Designing a minibinder against an ArsR family regulator

The target is a DNA-binding transcriptional regulator of the ArsR family from Nocardiopsis, and the sequence shown may be a single domain of it.

Target sequence: MLTSEQRLSAIQRLGRALSDPTRCRLLLALLEGPDYPAGLADRLELTRQNVSNHLACLRDCGLVRTQARGRQVSYELVDASLAHALEDLLGVVWGTTQPHEPSGPQSSEGQPAEPRK

Starting binder, a helical minibinder of 92 residues: SSEEEIAEIIEALAEELEDYPPEIRELFREFARALAAAIEGDDEAAEEARSILRELLQKLAREGAPKEVLFAVFGLFIMAMAERKKKKKKKS

Predicted starting complex, target first:
């Protein structure tokens, strides 16, 4: 069980990791699979230095890890579901209630029948 | 320091939002002011920042802002609230 101080530190690291749009582009790219700094730099049209700096930040924040692949090091998300978790958090933040039934517990399946398209 | 980092992030995001409608840019400025006050312990400002965050993210999404911009605005809020909580512990 995390202490209160450990939880605060983890939340702070998450906030730092997310607070740069370029860093978020790297996170989203890594959702598609592990990659090398050079590959990420090419895909996102960023400099190798910029990518390396952001990856170091993401690793220090605990969101990515490295794996040795011969003479190169690839980066990958520590949790494959991270992008879905982030989108769920955004949904919570502007929190729409579920489409209303006359009462919540009697709703079929307890959720909106289908999301709006 | 963490507060200096938060200030730098605010400036960078303000630049990121320069091409958005004035309403959004003004809302972000209000957001930044509320965050600064919340970090200093103002409970009303913390509640205000949360309310502004919701409106800001909704308007950005309606403008077609990329997901990374939405995440960055949210990340700034998280970072500021963590700093607020950290500073409240130091004062006690």
């Amino acid at each position: 069980m995390l202490t209160s101080e450990q939880r605060l530190s983890a939340i702070q690291r998450l906030g730092r990791a997310l607070s740069d749009p370029t860093r978020c582009r790297l996170l989203l790219a890594l959702l598609e699979g592990p990659d090398y700094p050079a590959g990420l730099a090419d895909r996102l049209e960023l400099t190798r230095q910029n990518v390396s700096n952001h990856l170091a930040c993401l690793r220090d924040c605990g969101l990515v890890r490295t794996q040795a692949r011969g003479r190169q090091v690839s980066y990958e998300l520590v949790d494959a579901s991270l992008a879905h978790a982030l989108e769920d958090l955004l949904g919570v933040v502007w929190g729409t209630t579920q489409p209303h039934e006359p009462s919540g517990p009697q709703s079929s399946e307890g959720q909106p029948a289908e999301p709006r398209k | 320091s963490s507060e200096e980092e938060i200030a730098e992030i605010i400036e960078a995001l303000a630049e990121e939002l320069e091409d958005y409608p004035p309403e959004i840019r003004e809302l972000f400025r209000e957001f930044a002011r509320a965050l600064a006050a919340a970090i200093e312990g103002d409970d009303e400002a913390a509640e205000e920042a949360r309310s502004i965050l919701r409106e800001l993210l909704q308007k950005l999404a309606r403008e077609g802002a990329p997901k990374e911009v939405l995440f960055a605005v949210f990340g700034l809020f998280i970072m500021a609230m963590a700093e607020r909580k950290k500073k409240k512990k130091k004062k006690s």

The site is mostly helical, drawing on the target from Ser4 to Leu28 and from Leu86 to Trp94. All structures and outcomes here are computed, and none has been measured. Each variant is made from the best design so far and compared with it. Replaced residues belong to the binder, and the residues they touch belong to the target.

The starting binder has no reliable pose, so its contacts are unknown. How would you classify Arg54 to Ser in helix 3, with Phe71 to Tyr and Ile78 to Val in helix 4: enhancing, neutral or detrimental?

Prediction: Detrimental. The variant also lacks a reliable pose, leaving no contacts to explain the decline. The starting design stays.

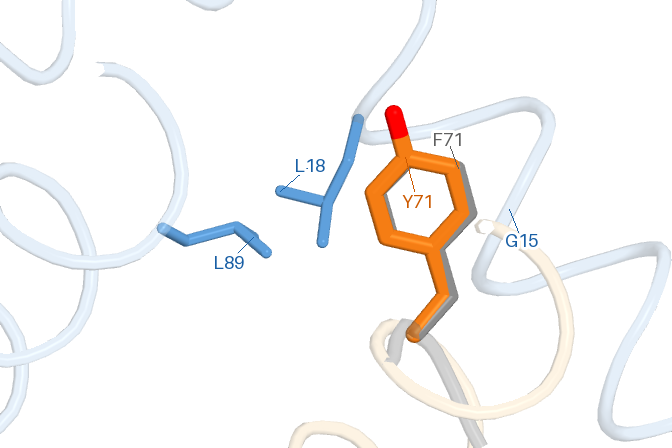
Phe71 to Tyr near target Gly15, Leu18 and Leu89, with the old binder laid onto the new pose, the old side chain gray, the new one orange and target residues blue. Throughout, dashed lines are the polar contacts of just the one model drawn; the description keeps to bonds found in a majority of the models.

Again there are no known contacts to go on. What do Phe71 to Leu, Ala72 to Ser and Lys89 to Leu, all in helix 4, do to binding?

Prediction: They strengthen it greatly, and all are kept. A credible pose appears, with Leu71 nestled among target Cys24, Leu28, Leu89 and Leu90. Ser72 lies against Ser19, Asp20 and Pro21, while the binder's Leu89 grazes Leu8. Flexible, nonpolar leucine plausibly fits the greasy patch better than an aromatic ring, though the credit is shared.

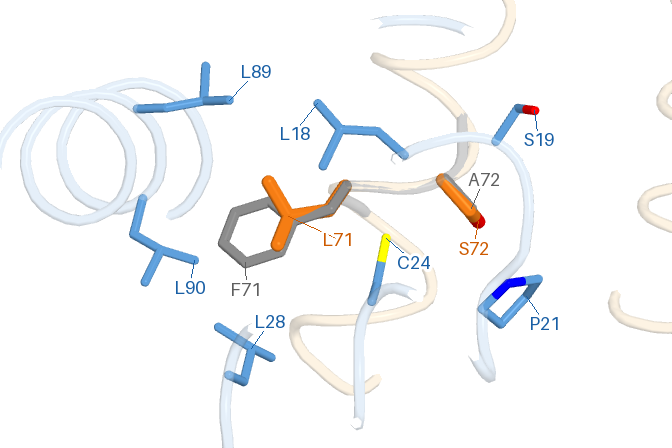
Phe71 to Leu and Ala72 to Ser near target Ser19, Pro21, Cys24, Leu28, Leu89 and Leu90, with the old binder laid onto the new pose.

Ala65, in a loop, brushes target Trp94. Glu68, in helix 4, rests on Pro21 and Cys24 and forms a salt bridge with Arg25. Do Ala65 to Ile and Glu68 to Arg favour binding or disfavour it?

Prediction: They disfavour it strongly and are dropped. The pose becomes unreliable. Placing a positive charge beside target Arg25 is a likely cause, but the bulkier loop residue may contribute.

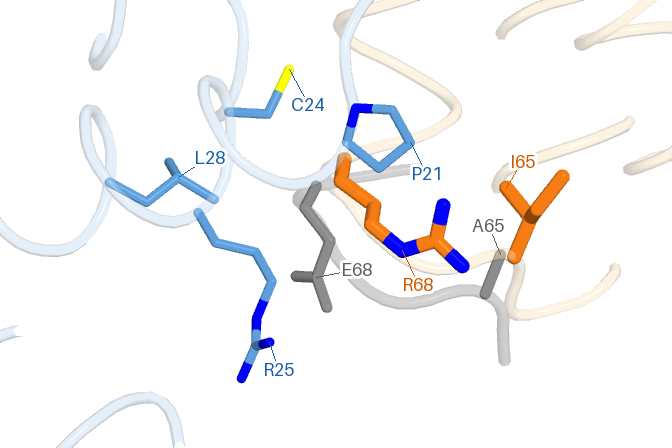
Glu68 to Arg and Ala65 to Ile, with target Pro21, Cys24, Arg25 and Leu28.

Ile78, in helix 4, sits against target Ile11 and Gly15. Does Ile78 to Leu help or harm binding?

Prediction: It helps, and Leu78 is kept. It holds both contacts and adds Leu14, perhaps because leucine branches farther from the backbone. The gain comes despite the loss of binder Glu68's salt bridge, Glu16's contact with target Pro21 and Glu83's hydrogen bond to target Gln12.

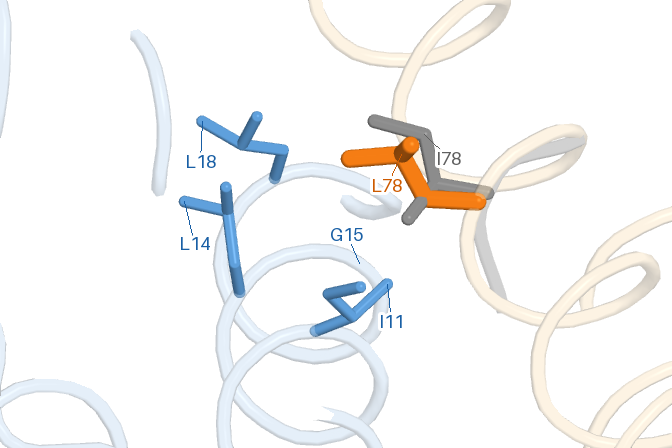
Ile78 to Leu, with target Ile11, Leu14, Gly15 and Leu18.

Ala37 and Ile39 in helix 2 and Gln58 in helix 3 have no lasting contact with the target. Do Ala37 to Lys, Ile39 to Leu and Gln58 to Arg compromise binding?

Prediction: No, binding is about the same, and the variant is set aside. Arg58 reaches target Thr97 to no evident benefit, while the other two remain off the interface.

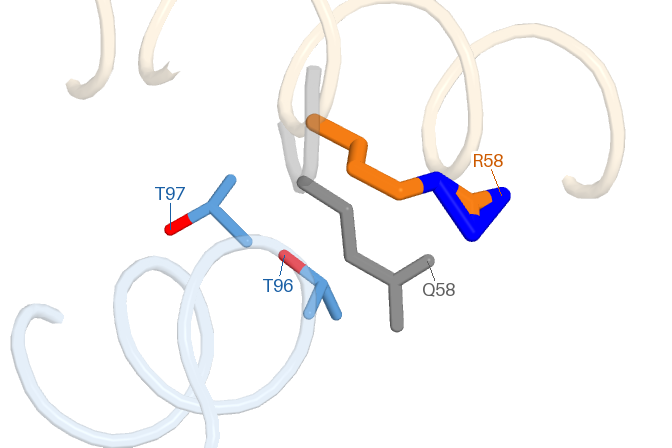
Gln58 to Arg, with target Thr96 and Thr97.

In helix 4, Phe74 leans on target Leu89 and Trp94, Gly75 skims Gly15, Leu18 and Ser19, and Glu83 just reaches Gln12. Are Phe74 to His, Gly75 to Phe and Glu83 to Leu enhancing, neutral or detrimental?

Prediction: Highly detrimental, so none is kept. No dependable pose remains. A large ring where glycine faces the target helix could force the chains apart, although this variant cannot single it out.

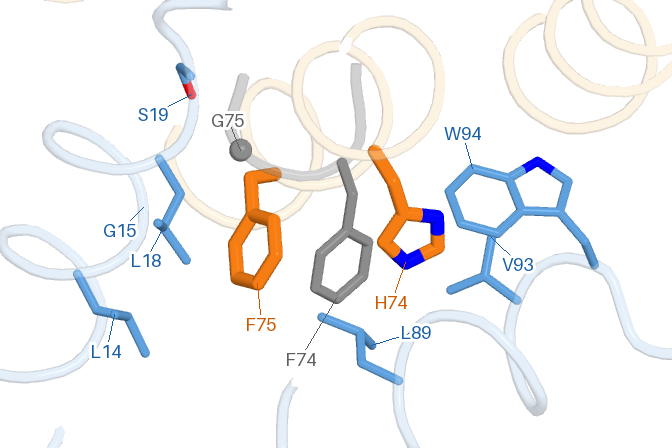
Gly75 to Phe and Phe74 to His, with target Gly15, Leu18, Ser19, Leu89 and Trp94.

Ala82, in helix 4, presses against target Gln12. What does Ala82 to Gly do to binding?

Prediction: It weakens binding sharply, so Ala82 stays. Gly82 makes only glancing contact with Leu8 and Gln12. Removing the methyl group probably loosens the fit, and glycine also tends to destabilise a helix.

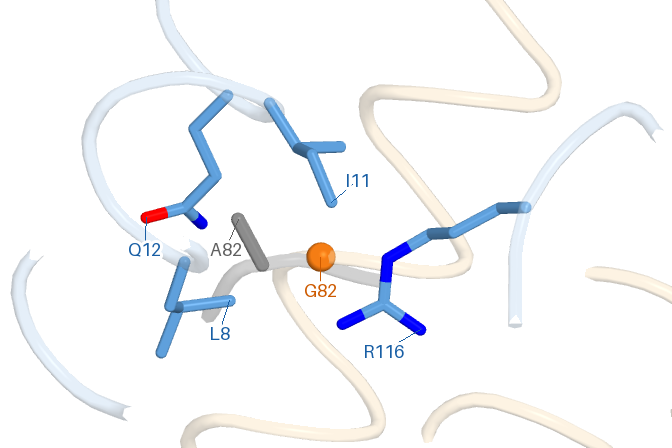
Ala82 to Gly, with target Leu8, Ile11 and Gln12.

Gln58 still has no steady partner on the target. Does Gln58 to Arg, on its own, favour binding or disfavour it?

Prediction: Neither, it seems, and it is not adopted. Arg58 finds no lasting contact this time, which fits a position outside the main interface.

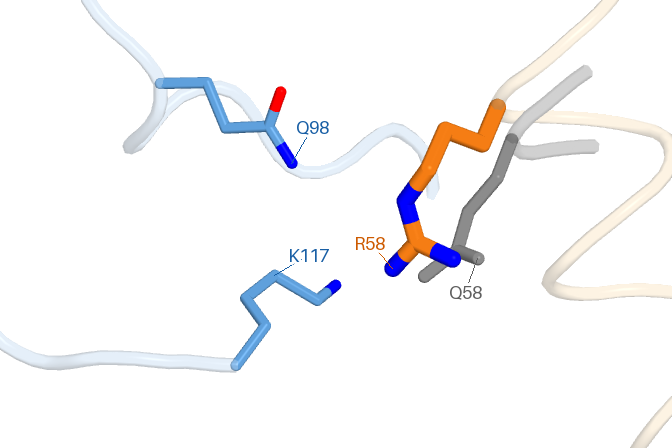
Gln58 to Arg, with target Gln98 and Lys117.

In helix 4, Met79 lies across target Gly15 and Arg16, and Glu83 lightly touches Gln12. Do Met79 to Glu and Glu83 to Met help or harm binding?

Prediction: They harm it greatly and are discarded. Glu79 keeps the same neighbours without forming a salt bridge to Arg16, and Met83 settles on Gln12, but binder Leu78 loses target Ile11. Partly burying an unpaired charge at position 79 may be the cost.

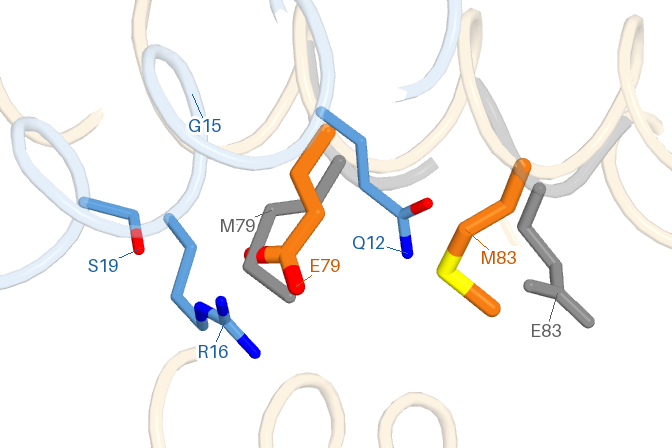
Met79 to Glu and Glu83 to Met, with target Gln12, Gly15, Arg16 and Ser19.

Ser2, in helix 1, hydrogen-bonds to target Gln12, while Gln58 stays clear of the target. Do Ser2 to Thr and Gln58 to Arg compromise binding?

Prediction: They don't; they strengthen it, and both are kept. Thr2 only brushes Gln12 and Arg16, and Arg58 has no stable contact. Since Arg58 alone is neutral, Thr2 is the likelier contributor. Its effect may be indirect, as binder Glu83 regains its hydrogen bond to target Gln12 and Glu16 returns to target Pro21.

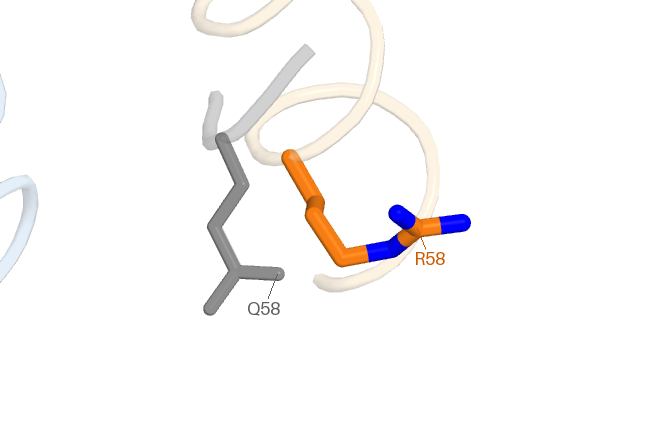
Gln58 to Arg, with no target residue close enough to be drawn.

In helix 4, Leu70 rests on target Trp94, the Gly75 backbone hydrogen-bonds to Ser19, and Glu83 hydrogen-bonds to Gln12. How would you classify Leu70 to Ile, Gly75 to Ala and Glu83 to Val?

Prediction: Highly detrimental, and all are dropped. As with the earlier replacement of Gly75, the pose is no longer trustworthy. Even a methyl group may crowd this spot, though isoleucine and valine also suit a helix less well than the residues they replace.

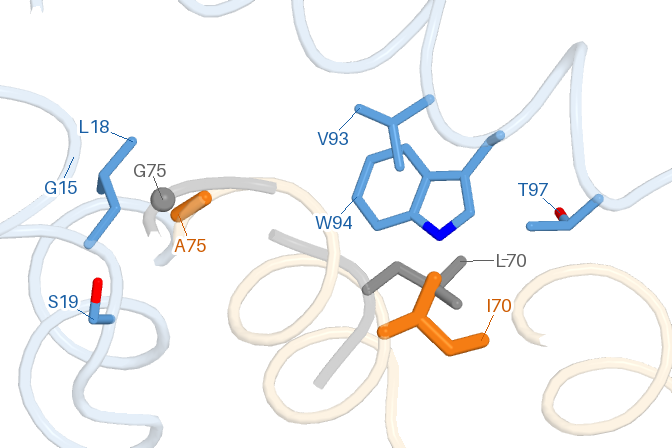
Gly75 to Ala and Leu70 to Ile, with target Gly15, Leu18, Ser19, Val93 and Trp94.

Ala61, in helix 3, has no steady contact. In helix 4, Lys67 lies against target Leu90 and Leu70 against Trp94. What do Ala61 to His, Lys67 to Val and Leu70 to Val do to binding?

Prediction: Nothing notable; binding holds steady, and the best design so far stands. All three new residues meet Trp94, and Val70 also meets Val93, while binder Glu68 loses target Cys24. This edge of the site seems tolerant, but gathering more side chains around the tryptophan brings no clear reward.

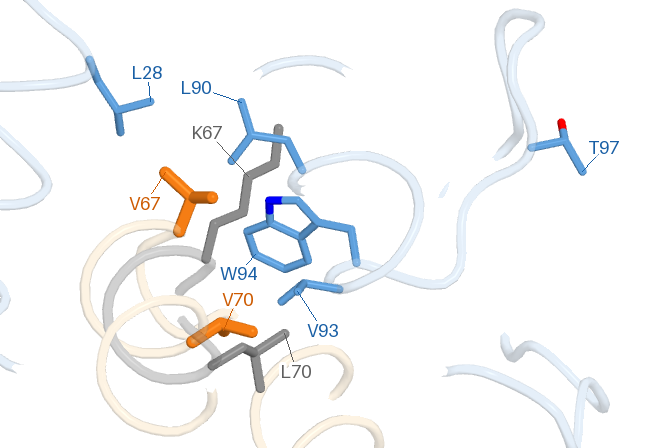
Lys67 to Val and Leu70 to Val, with target Leu90, Val93 and Trp94.

Ile9, in helix 1, touches target Ser19. In helix 4, Leu71 sits among Cys24, Leu28, Leu89 and Leu90, and Phe74 against Leu89. Do Ile9 to Val, Leu71 to Ile and Phe74 to Gly favour binding or disfavour it?

Prediction: They disfavour it and are not kept. Val9 still touches Ser19, and Ile71 trades Leu89 for Leu18. Gly74 loses contact altogether, and binder Leu78 slips off target Ile11 and Leu14. Thinner packing along helix 4 is a reasonable explanation.

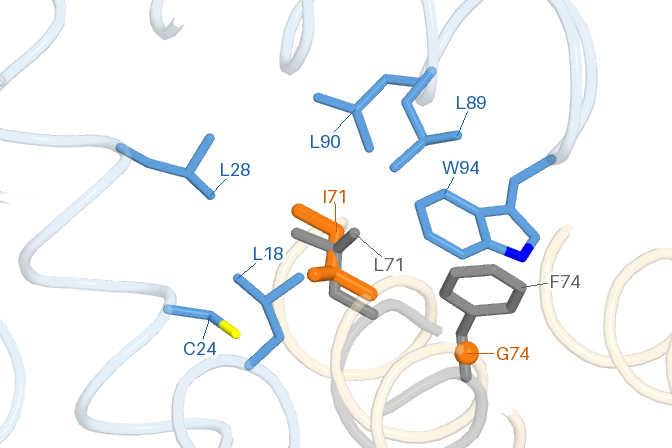
Leu71 to Ile and Phe74 to Gly, with target Leu18, Cys24, Leu28, Leu89 and Leu90.

In helix 4, Glu68 rests on target Pro21, Cys24 and Arg25, and Glu83 hydrogen-bonds to Gln12. Do Glu68 to Ala and Glu83 to Phe help or harm binding?

Prediction: They help, and both are carried forward. Ala68 retains Cys24 and Arg25, and Phe83 lies against Gln12. Binder Leu71 loses target Leu89, but Ala82 gains Ile11 and the binder's Leu89 gains Ser4 and Glu5. The far end of helix 4 may be seated more snugly.

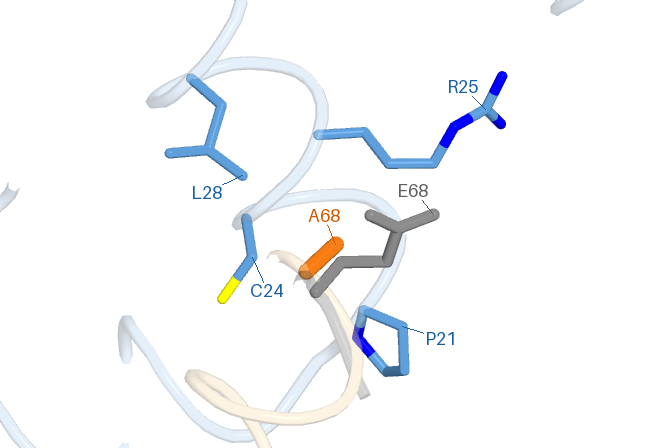
Glu68 to Ala, with target Pro21, Cys24, Arg25 and Leu28.

Ala68 now touches target Cys24 and Arg25. Does the reversal, Ala68 to Glu, compromise binding?

Prediction: No, binding is essentially intact, and Ala68 stays. Glu68 adds Pro21 but makes no salt bridge, while contacts elsewhere come and go. A negative charge appears optional here, which points to Phe83 as the main source of the preceding gain.

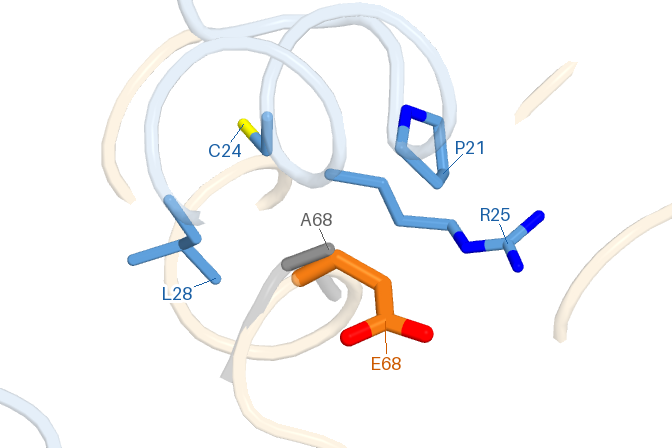
Ala68 to Glu, with target Pro21, Cys24, Arg25 and Leu28.

Leu57, in helix 3, touches target Trp94, and Met79 covers Gly15 and Arg16. Are Leu57 to Phe and Met79 to Glu enhancing, neutral or detrimental?

Prediction: Detrimental, so the pair is dropped. Phe57 shifts to Val93, and binder Phe74 loses target Trp94. Glu79 again lies on Gly15 and Arg16 without a salt bridge. Both variants carrying it decline, suggesting that this surface prefers methionine's nonpolar chain, though Glu79 is never tested alone.

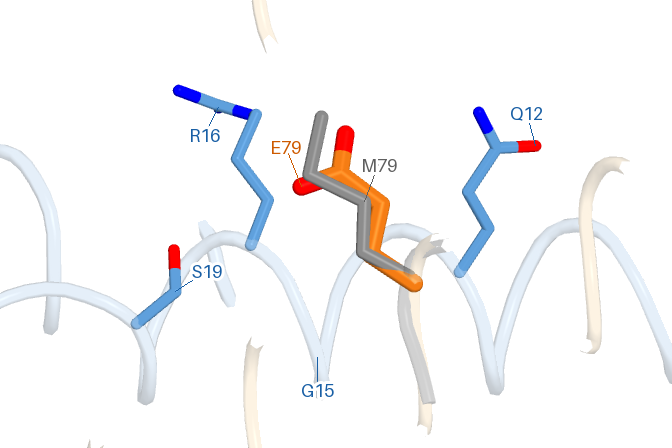
Met79 to Glu, with target Gln12, Gly15, Arg16 and Ser19.

Leu57 touches target Trp94, Phe74 touches Leu89 and Trp94, and Lys90, late in helix 4, grazes Glu5. What do Leu57 to Phe, Phe74 to Lys and Lys90 to Glu do to binding?

Prediction: They strengthen it, and all are kept. Phe57 covers target Leu90 and Val93, while Glu90 has no lasting contact. Lys74 lies along target Leu89 and hydrogen-bonds to its backbone, so it may combine nonpolar packing with a polar anchor. Binder Leu76 gains a backbone hydrogen bond to target Ser19, although Leu78 loses Leu14 and Phe83 leaves Gln12. No single replacement can claim the gain.

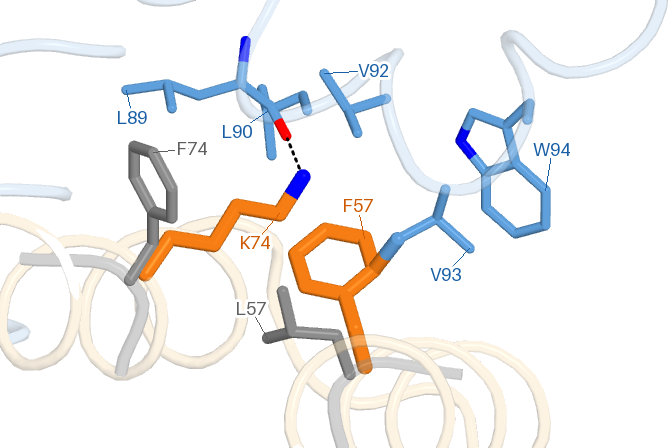
Phe74 to Lys and Leu57 to Phe, with target Leu89, Leu90, Val93 and Trp94.

This last variant is the best overall, with a confidently modelled interface and far better predicted binding than the start.

Final sequence: STEEEIAEIIEALAEELEDYPPEIRELFREFARALAAAIEGDDEAAEEARSILRELFRKLAREGAPKAVLLSVKGLFLMAMAFRKKKKLEKS

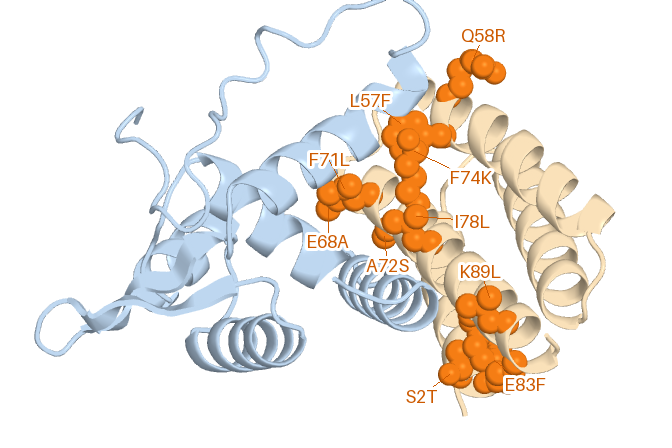
The whole final complex, with the target pale blue, the binder pale orange and side chains that differ from the start as orange spheres.

The predictions favour a binder that lays helix 4 along the site. Its nonpolar core is Leu71 among target Cys24, Leu28, Leu89 and Leu90, Leu78 against Ile11, and Met79 over Gly15 and Arg16. Between them, Ser72 meets target Ser19 and Pro21, and Gly75 allows a close backbone approach to Ser19. Position 74 appears to need a side chain that reaches target Leu89, as phenylalanine and lysine do, with Phe57 covering Leu90 and Val93 nearby.

Farther along, the models favour alanine at 82 against target Ile11 and Gln12, and phenylalanine at 83, although the final contacts do not explain the latter. Binder Lys86 forms a salt bridge with target Glu5 and hydrogen bonds with Ser9 and Gln12, while the binder's Leu89 covers Ser4, Glu5 and Leu8. Position 68 accepts alanine or glutamate.

The clearest thing to avoid is glycine at 82. The predictions also argue against any side chain at 75, glutamate at 79, arginine at 68 and glycine or histidine at 74, though each of these is seen only alongside other replacements.